The site to be covered on bacterial phosphoribosyl-AMP cyclohydrolase mixes oily side chains with charged and polar ones across helix, strand and loop. A binder has to shield the nonpolar surface from water while leaving each buried polar group a partner.

Target sequence: MIKIDWKKQGGLLPAIAQDVETKEVLMLAYVNKDALRLSFETGYAHYYSRSRDQLWKKGETSGHLQKIVSVFLDCDGDTILYLVNQTGAACHTGERTCFFTRLEDVGESDT

Starting design, a helical minibinder of 74 residues: GGEDEELARKILEMLAEFRRNPRAAVRKYSLGEVRDYSRRIFERAVETGDERMWRLAVRFLEMFVRVQRLAENQ

Predicted starting complex, target first:
């Protein structure tokens, strides 16, 4: 039996988007039940913005959509993996992935 | 039995139709109908936690995404 424990996580699960071609981890965001439902209904990744308190379709404005190839649940049933075809940049900064800053570079004040 | 078995049967029928002749299936089923069935099987999978319902929801989503370009280009 596959049961998502929405209440354990306050109604939100972390969702990782991974590029189906390159295997890069593109971003991490959050889904509630409605976001995941829209992802299944449309075939495009949807997330829930905690700061804006709203659902959002990734790339709706920019055109940088995440077309879902498949969806996985982690072994504890508390994390979603979207395997996607990513159009363009996944990050709002314009970078392909949101994971482009190395920790060794954090805190440099001269640059 | 019941509504869940009817839904599962319909999902399997649609999967077979899209596999056999995707262009005919795209003409037979509107994009709205396909999206509705994907939502419905997802909702039953979440509610029941049934492994078969989850497999059908993911298989349907995978098929739906593959043929979605055909439906959008009609």
């Amino acid at each position: 039996m596959i049961k998502i424990d929405w209440k354990k996580q306050g109604g939100l699960l972390p969702a990782i988007a991974q590029d189906v071609e390159t295997k890069e981890v593109l971003m991490l965001a959050y889904v509630n039940k409605d976001a995941l439902r829209l992802s299944f209904e449309t075939g495009y990744a949807h997330y829930y913005s905690r700061s804006r308190d709203q659902l959002w379709k990734k790339g709706e404005t920019s055109g940088h959509l995440q077309k879902i190839v498949s969806v996985f649940l982690d072994c504890d049933g508390d994390t979603i993996l979207y395997l996607v075809n990513q159009t363009g940049a996944a990050c709002h900064t314009g970078e392909r992935t949101c994971f482009f800053t190395r920790l060794e570079d954090v805190g440099e004040s001269d640059t | 039995g019941g509504e869940d078995e009817e839904l599962a049967r319909k999902i399997l029928e649609m999967l077979a139709e899209f596999r056999r002749n995707p262009r005919a299936a795209v003409r037979k089923y509107s994009l709205g109908e396909v999206r509705d069935y994907s939502r419905r099987i997802f909702e039953r999978a979440v509610e029941t936690g049934d492994e078969r319902m989850w497999r059908l929801a993911v298989r349907f989503l995978e098929m739906f995404v593959r043929v979605q370009r055909l439906a959008e280009n009609q």

All structures here are computed, and each change in binding reflects a model's assessment of the interface, not a measurement. Mutations are always in the binder, and each variant is compared with the parent sequence, the best design up to that point.

Problem: What follows from leucine in place of Thr48 in helix 3 and glutamate in place of Ala57 in helix 4?

Solution: Predicted binding is far weaker, and the parent sequence stays. Thr48 only grazes the target's Met1 and Lys3, whereas Ala57 rests on its Phe40. The variant has no reliable pose, but a larger, charged group plausibly fits poorly against that ring.

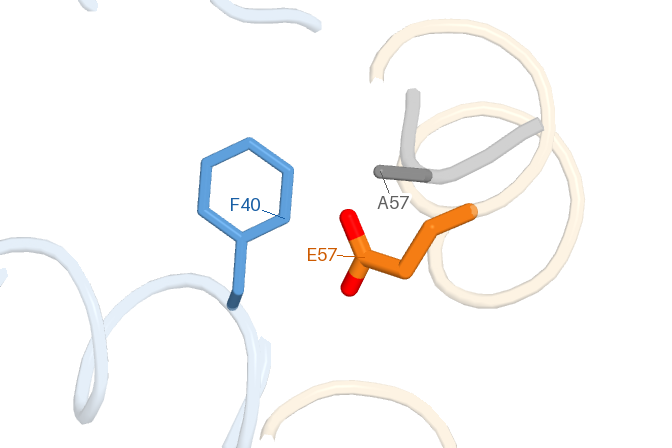
Glutamate in place of Ala57 near target Phe40, overlaid on the parent pose, with the old side chain gray, the new one orange and target residues blue. In every panel, a dashed line is a polar contact in that particular model; a bond that most other predictions lack is treated as absent in the text.

Problem: How does the binder fare with arginine in place of Ala57 and tryptophan in place of Phe64, both in helix 4?

Solution: It is predicted to bind much more weakly and is set aside. Arginine may crowd the target's Phe40, and tryptophan may be too broad where Phe64 lies against target Glu41 and Thr42. Without a trustworthy complex, both explanations are inferences.

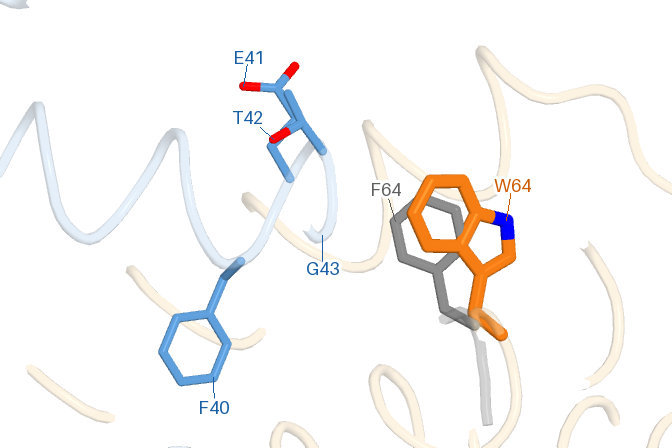
Tryptophan in place of Phe64, overlaid on the parent pose beside target residues Phe40 to Gly43.

Problem: Helix 4 receives alanine in place of Leu61 and arginine in place of Glu62. What happens?

Solution: The variant underperforms badly in silico and is dropped. Leu61 sits against the target's Phe40 and Ile68, and Glu62 hydrogen-bonds to its Ser70. The new arrangement is uncertain, but alanine probably leaves a gap, while arginine cannot accept a hydrogen bond as glutamate does.

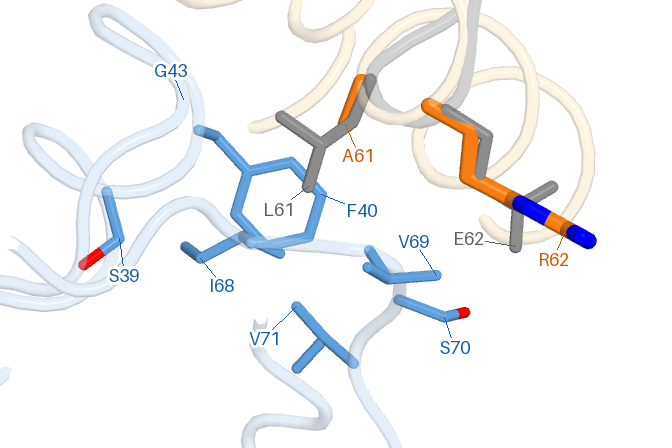
Alanine in place of Leu61 and arginine in place of Glu62, overlaid on the parent pose near target Phe40, Ile68 and Ser70.

Problem: What about asparagine in place of Leu61 with aspartate in place of Gln68?

Solution: This is expected to be a far weaker binder, so the parent sequence stands. No dependable pose emerges. Asparagine would bring a polar amide to the target's oily Phe40 and Ile68, and the shorter aspartate might lose Gln68's hydrogen bond to the backbone of target Thr42.

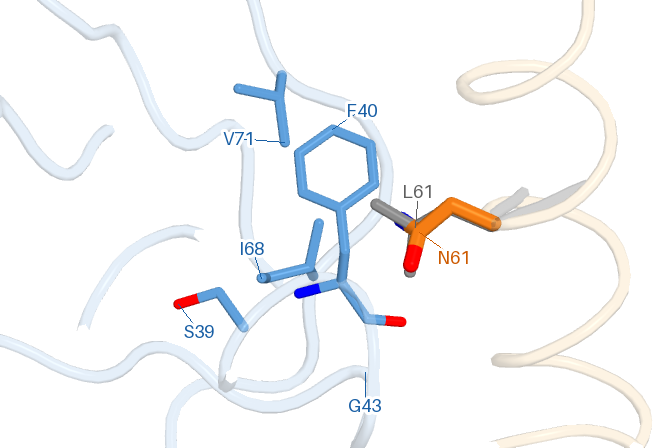
Asparagine in place of Leu61, overlaid on the parent pose near target Phe40 and Ile68.

Problem: What is the effect of leucine in place of Val46 in helix 3 and asparagine in place of Arg69 in helix 4?

Solution: The pair is predicted to improve binding and joins the parent sequence. Leucine keeps valine's contact with the target's Lys33 and also reaches its Trp6. Arg69 holds a positive charge near target Lys67, whereas neutral asparagine hydrogen-bonds to that lysine. Extra packing, relief of repulsion or both could explain the gain.

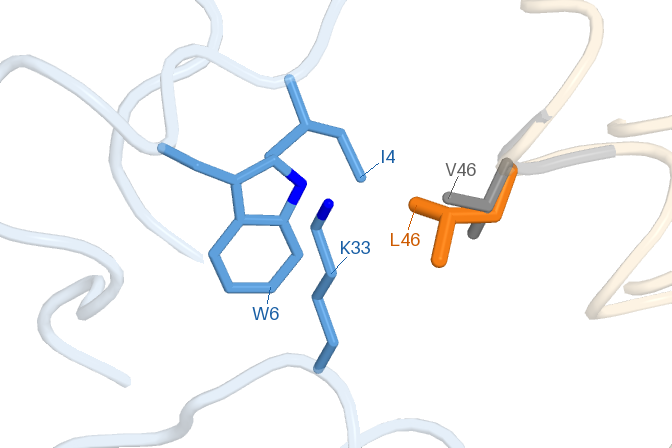
Leucine in place of Val46, with target Ile4, Trp6 and Lys33.

Problem: How does a variant do with asparagine in place of Ser38 in helix 3 and phenylalanine in place of Leu61?

Solution: Predicted binding is much weaker, and neither mutation is kept. Asparagine preserves serine's hydrogen bond to the backbone of target Phe40. Phenylalanine touches the target's Gly43 and Val71 as well as its Phe40 and Ile68. However, the binder's Arg35 loses target Glu41, and its Arg39 loses target Arg37 and Glu41, suggesting that added bulk shifts helix 3.

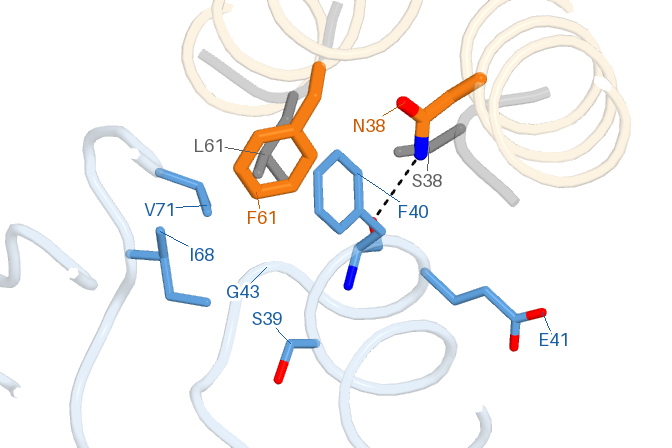
Phenylalanine in place of Leu61 and asparagine in place of Ser38, with target Phe40, Glu41, Ile68 and Val71.

Problem: What comes of alanine in place of Val67 and arginine in place of Asn69, both in helix 4?

Solution: These mutations are predicted to impair binding severely and are discarded. The complex is poorly defined, but arginine would trade the hydrogen bond to target Lys67 for like-charge repulsion. The starting design docks with Arg69, though, so losing Val67 may also matter, despite its lack of steady target contact.

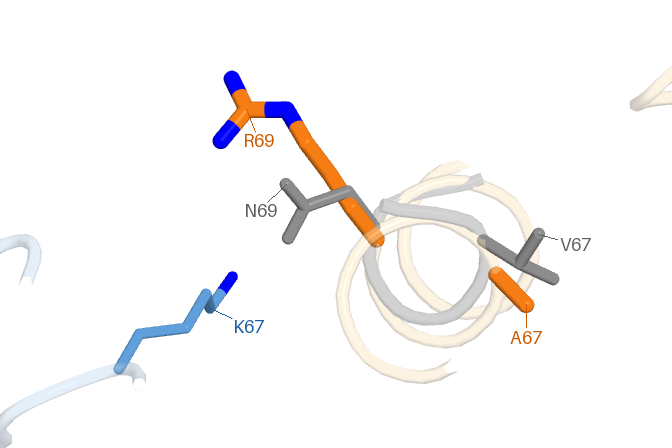
Arginine in place of Asn69 and alanine in place of Val67, with target Lys67.

Problem: Consider leucine in place of Phe42 in helix 3 and histidine in place of Glu72 in helix 4. How does binding respond?

Solution: The variant is predicted to bind far more weakly, leaving the parent sequence unchanged. Phe42 spans the target's Leu36, Arg37 and Phe40, while Glu72 just brushes its Tyr44 and Lys67. With no credible pose, lost aromatic packing is a likely but unproven cause.

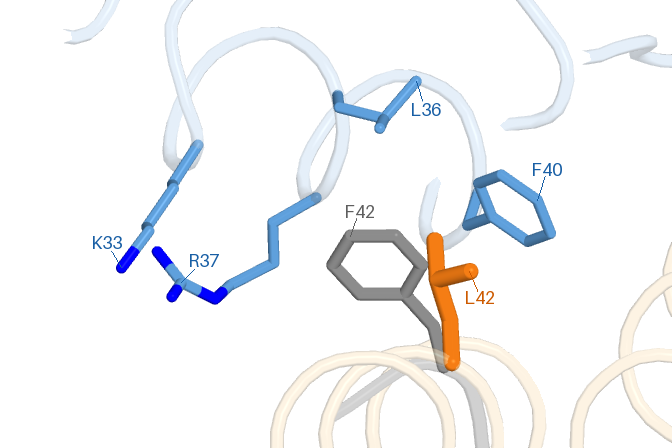
Leucine in place of Phe42, overlaid on the parent pose near target Leu36, Arg37 and Phe40.

Problem: What results from leucine in place of Ala57 and threonine in place of Asn69?

Solution: The variant underperforms greatly in silico and is not retained. Its placement is unresolved. Leucine is nonpolar, so the losses whenever Ala57 changes hint at limited room beside target Phe40, although each involves another mutation. Here threonine may also fall short of target Lys67.

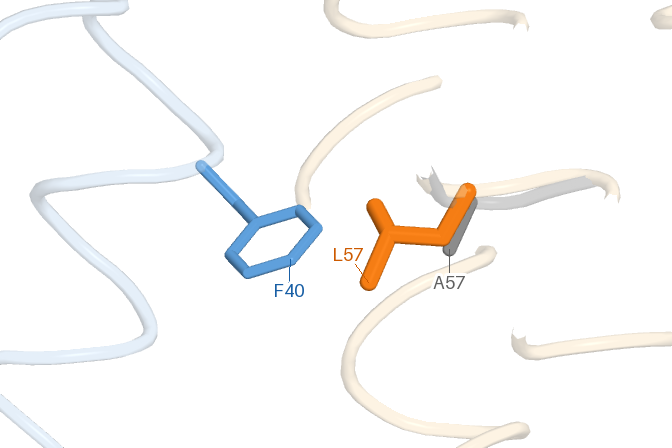
Leucine in place of Ala57, overlaid on the parent pose beside target Phe40.

Problem: Helix 3 takes proline in place of Ser38 and tyrosine in place of Phe42. What is the outcome?

Solution: Predicted binding is far weaker, and the parent sequence remains. The model cannot settle on a complex. Proline tends to distort helices and lacks the hydroxyl that serine offers the backbone of target Phe40. Tyrosine keeps a ring but may push a polar group toward target Leu36.

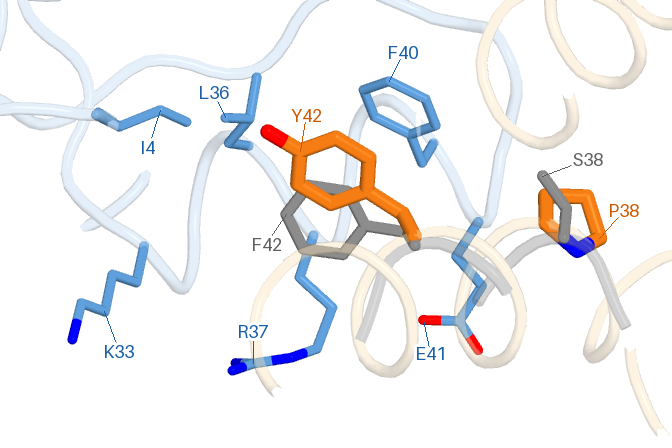
Tyrosine in place of Phe42 and proline in place of Ser38, overlaid on the parent pose near target Leu36, Arg37 and Phe40.

Problem: What happens with leucine in place of Phe64 and methionine in place of Gln68?

Solution: This variant is predicted to bind more tightly and becomes the parent sequence. Gln68 by now only skims the target's Thr42 and Tyr44, whereas methionine settles against its Gly43, Tyr44 and Lys67. Leucine gives up Phe64's packing on target Thr42 for glancing contacts, and the binder's Arg35 now lies against that threonine and hydrogen-bonds to its backbone. Methionine's flexible, nonpolar chain probably suits the tyrosine ring, while the smaller leucine may make room for Arg35.

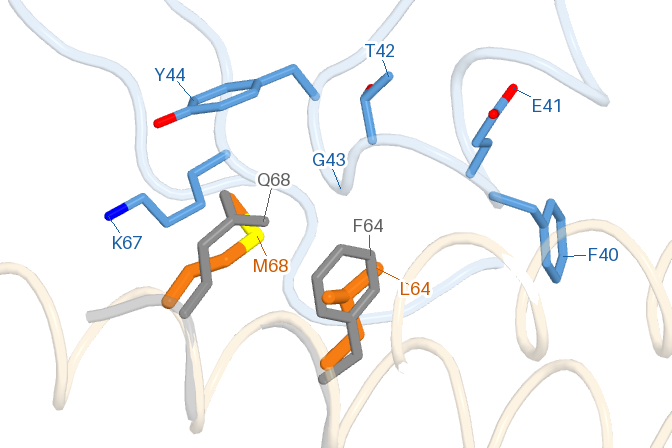
Methionine in place of Gln68 and leucine in place of Phe64, with target Thr42, Gly43, Tyr44 and Lys67.

Problem: How does isoleucine in place of Phe42 combine with arginine in place of Leu61?

Solution: The result is expected to be a much weaker binder and is abandoned. Both original residues touch the target's Phe40. No convincing pose remains, but isoleucine probably covers less of this patch, and arginine would bury a charge in it.

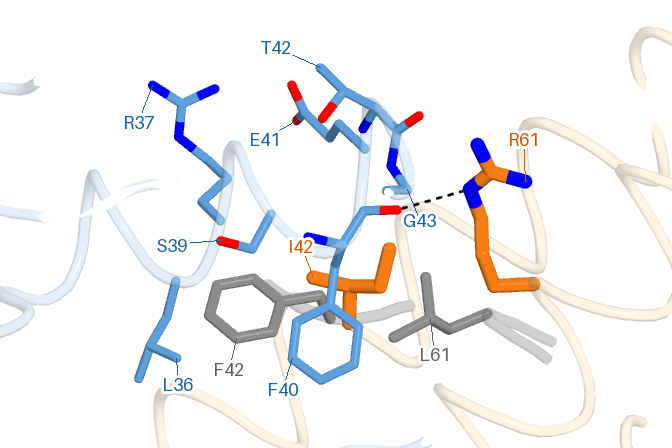
Arginine in place of Leu61 and isoleucine in place of Phe42, with target Leu36, Arg37 and Phe40.

Problem: What is the effect of alanine in place of Val26 in helix 2 and valine in place of Leu46?

Solution: Predicted binding is essentially unchanged, so the parent sequence is kept. Position 26 has no steady target contact either way. Valine still touches target Lys33 but loses Trp6. The binder's Trp54 gains packing and a hydrogen bond to the backbone at target Ile2, while its Glu43 loses a salt bridge to target Arg37. These shifts may cancel, and the result hints that Asn69 drives the earlier gain.

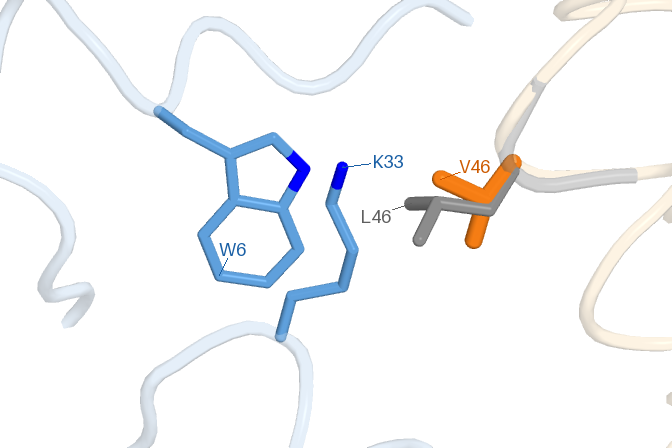
Valine in place of Leu46, with target Trp6 and Lys33.

Problem: What about isoleucine in place of Leu46 with methionine in place of Glu62?

Solution: The pair is predicted to impair binding sharply and is rejected. The docking is unreliable. Since position 46 tolerates valine, which branches like isoleucine, suspicion falls on methionine, a poor substitute for glutamate's hydrogen bond to target Ser70.

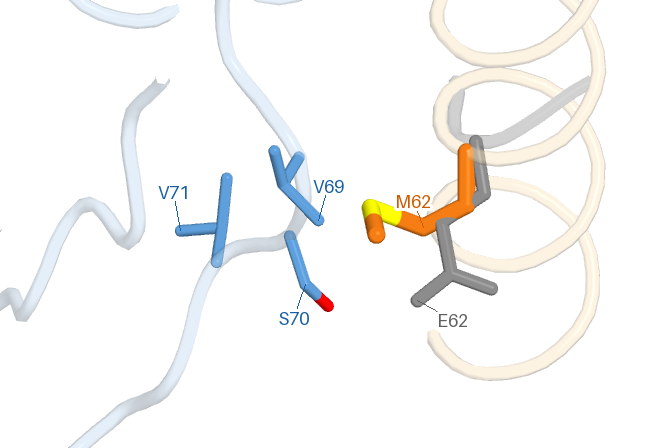
Methionine in place of Glu62, overlaid on the parent pose near target Val69, Ser70 and Val71.

Problem: A variant carries isoleucine in place of Phe42, glutamine in place of Trp54 in helix 4, and glutamine in place of Met68. How does it fare?

Solution: It underperforms by a wide margin in silico and is not adopted. The mutations remove rings from the target's Phe40 and Ile4, respectively, and methionine from its Tyr44. Each could weaken nonpolar packing, but no firm pose shows how.

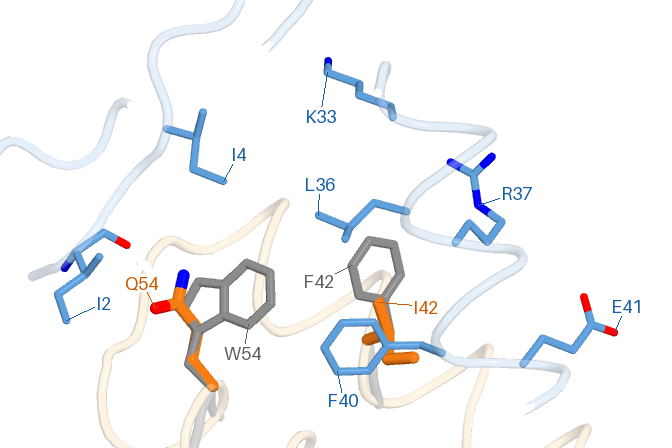
Isoleucine in place of Phe42 and glutamine in place of Trp54, overlaid on the parent pose near target Ile4, Leu36 and Phe40.

Problem: What follows from serine in place of Arg35, lysine in place of Ser38 and methionine in place of Phe42, all in helix 3?

Solution: The variant is predicted to bind much more weakly, and the parent sequence holds. Its pose is indeterminate. Serine is probably too short to reach target Thr42, lysine may be too long beside the backbone of target Phe40, and methionine lacks a flat face for that residue's ring.

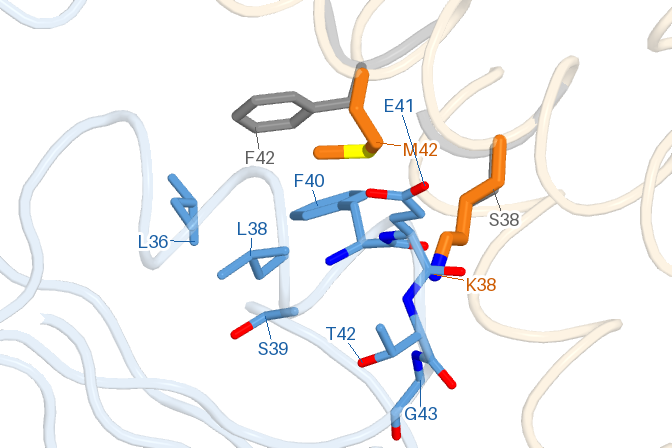
Methionine in place of Phe42 and lysine in place of Ser38, overlaid on the parent pose near target Leu36, Phe40 and Glu41.

Problem: What comes of valine in place of Ile11 in helix 1, phenylalanine in place of Ala25 in helix 2 and aspartate in place of Glu47 in helix 3?

Solution: The variant outperforms the parent sequence in silico and replaces it. None of these positions steadily touches the target before or after, so their own contacts do not explain the gain. The binder's Glu51 and Trp54 newly meet target Ile2, perhaps through a small shift of the helices.

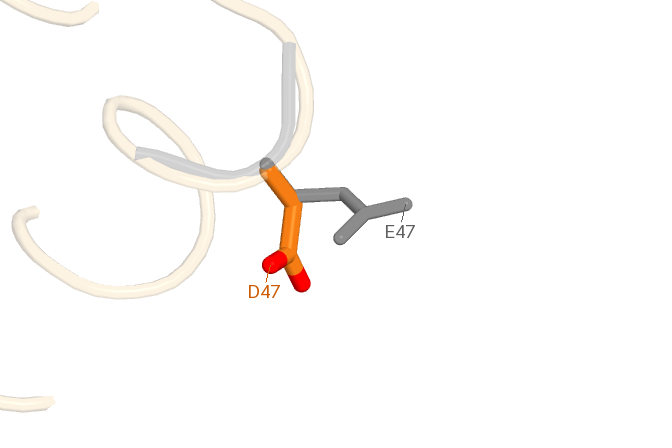
Aspartate in place of Glu47, with no target residue close enough to be drawn.

This last variant is the best overall and is predicted to bind far more tightly than the starting design. It carries forward Val11, Phe25, Leu46, Asp47, Leu64, Met68 and Asn69.

Final sequence: GGEDEELARKVLEMLAEFRRNPRAFVRKYSLGEVRDYSRRIFERALDTGDERMWRLAVRFLEMLVRVMNLAENQ

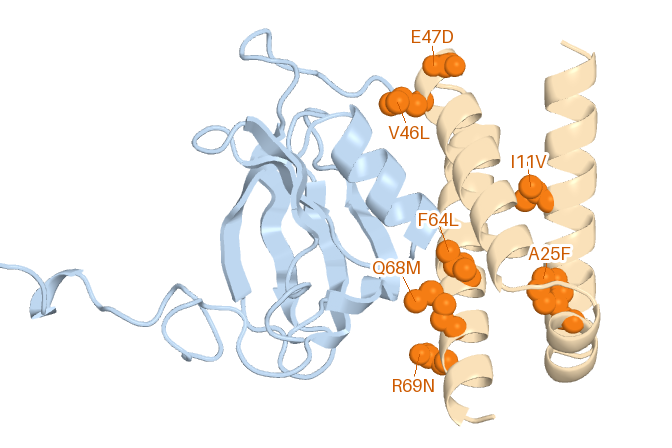
The final complex, with the target pale blue, the binder pale orange and side chains that differ from the start as orange spheres.

The predictions favor a close nonpolar fit around the target's Phe40, made by the binder's aromatic Phe42, small Ala57, and aliphatic Val58 and Leu61. Beyond this core, they favor Trp54 against target Ile2 and Ile4, leucine or valine at 46 against target Lys33, and Val65 and Met68 near target Gly43 and Lys67, with leucine at 64.

The favored polar partners are the binder's Ser38 and Arg35 for the backbone of target Phe40 and Thr42, Glu62 for target Ser70, Glu43 for target Arg37, and neutral Asn69 and acidic Glu72 for target Lys67.

The predictions argue against enlarging Ala57, replacing Phe42, Leu61, Ser38 or Glu62, and setting a positive charge beside target Lys67. Because every variant combines mutations, these preferences are inferred from patterns and are not established for any single residue.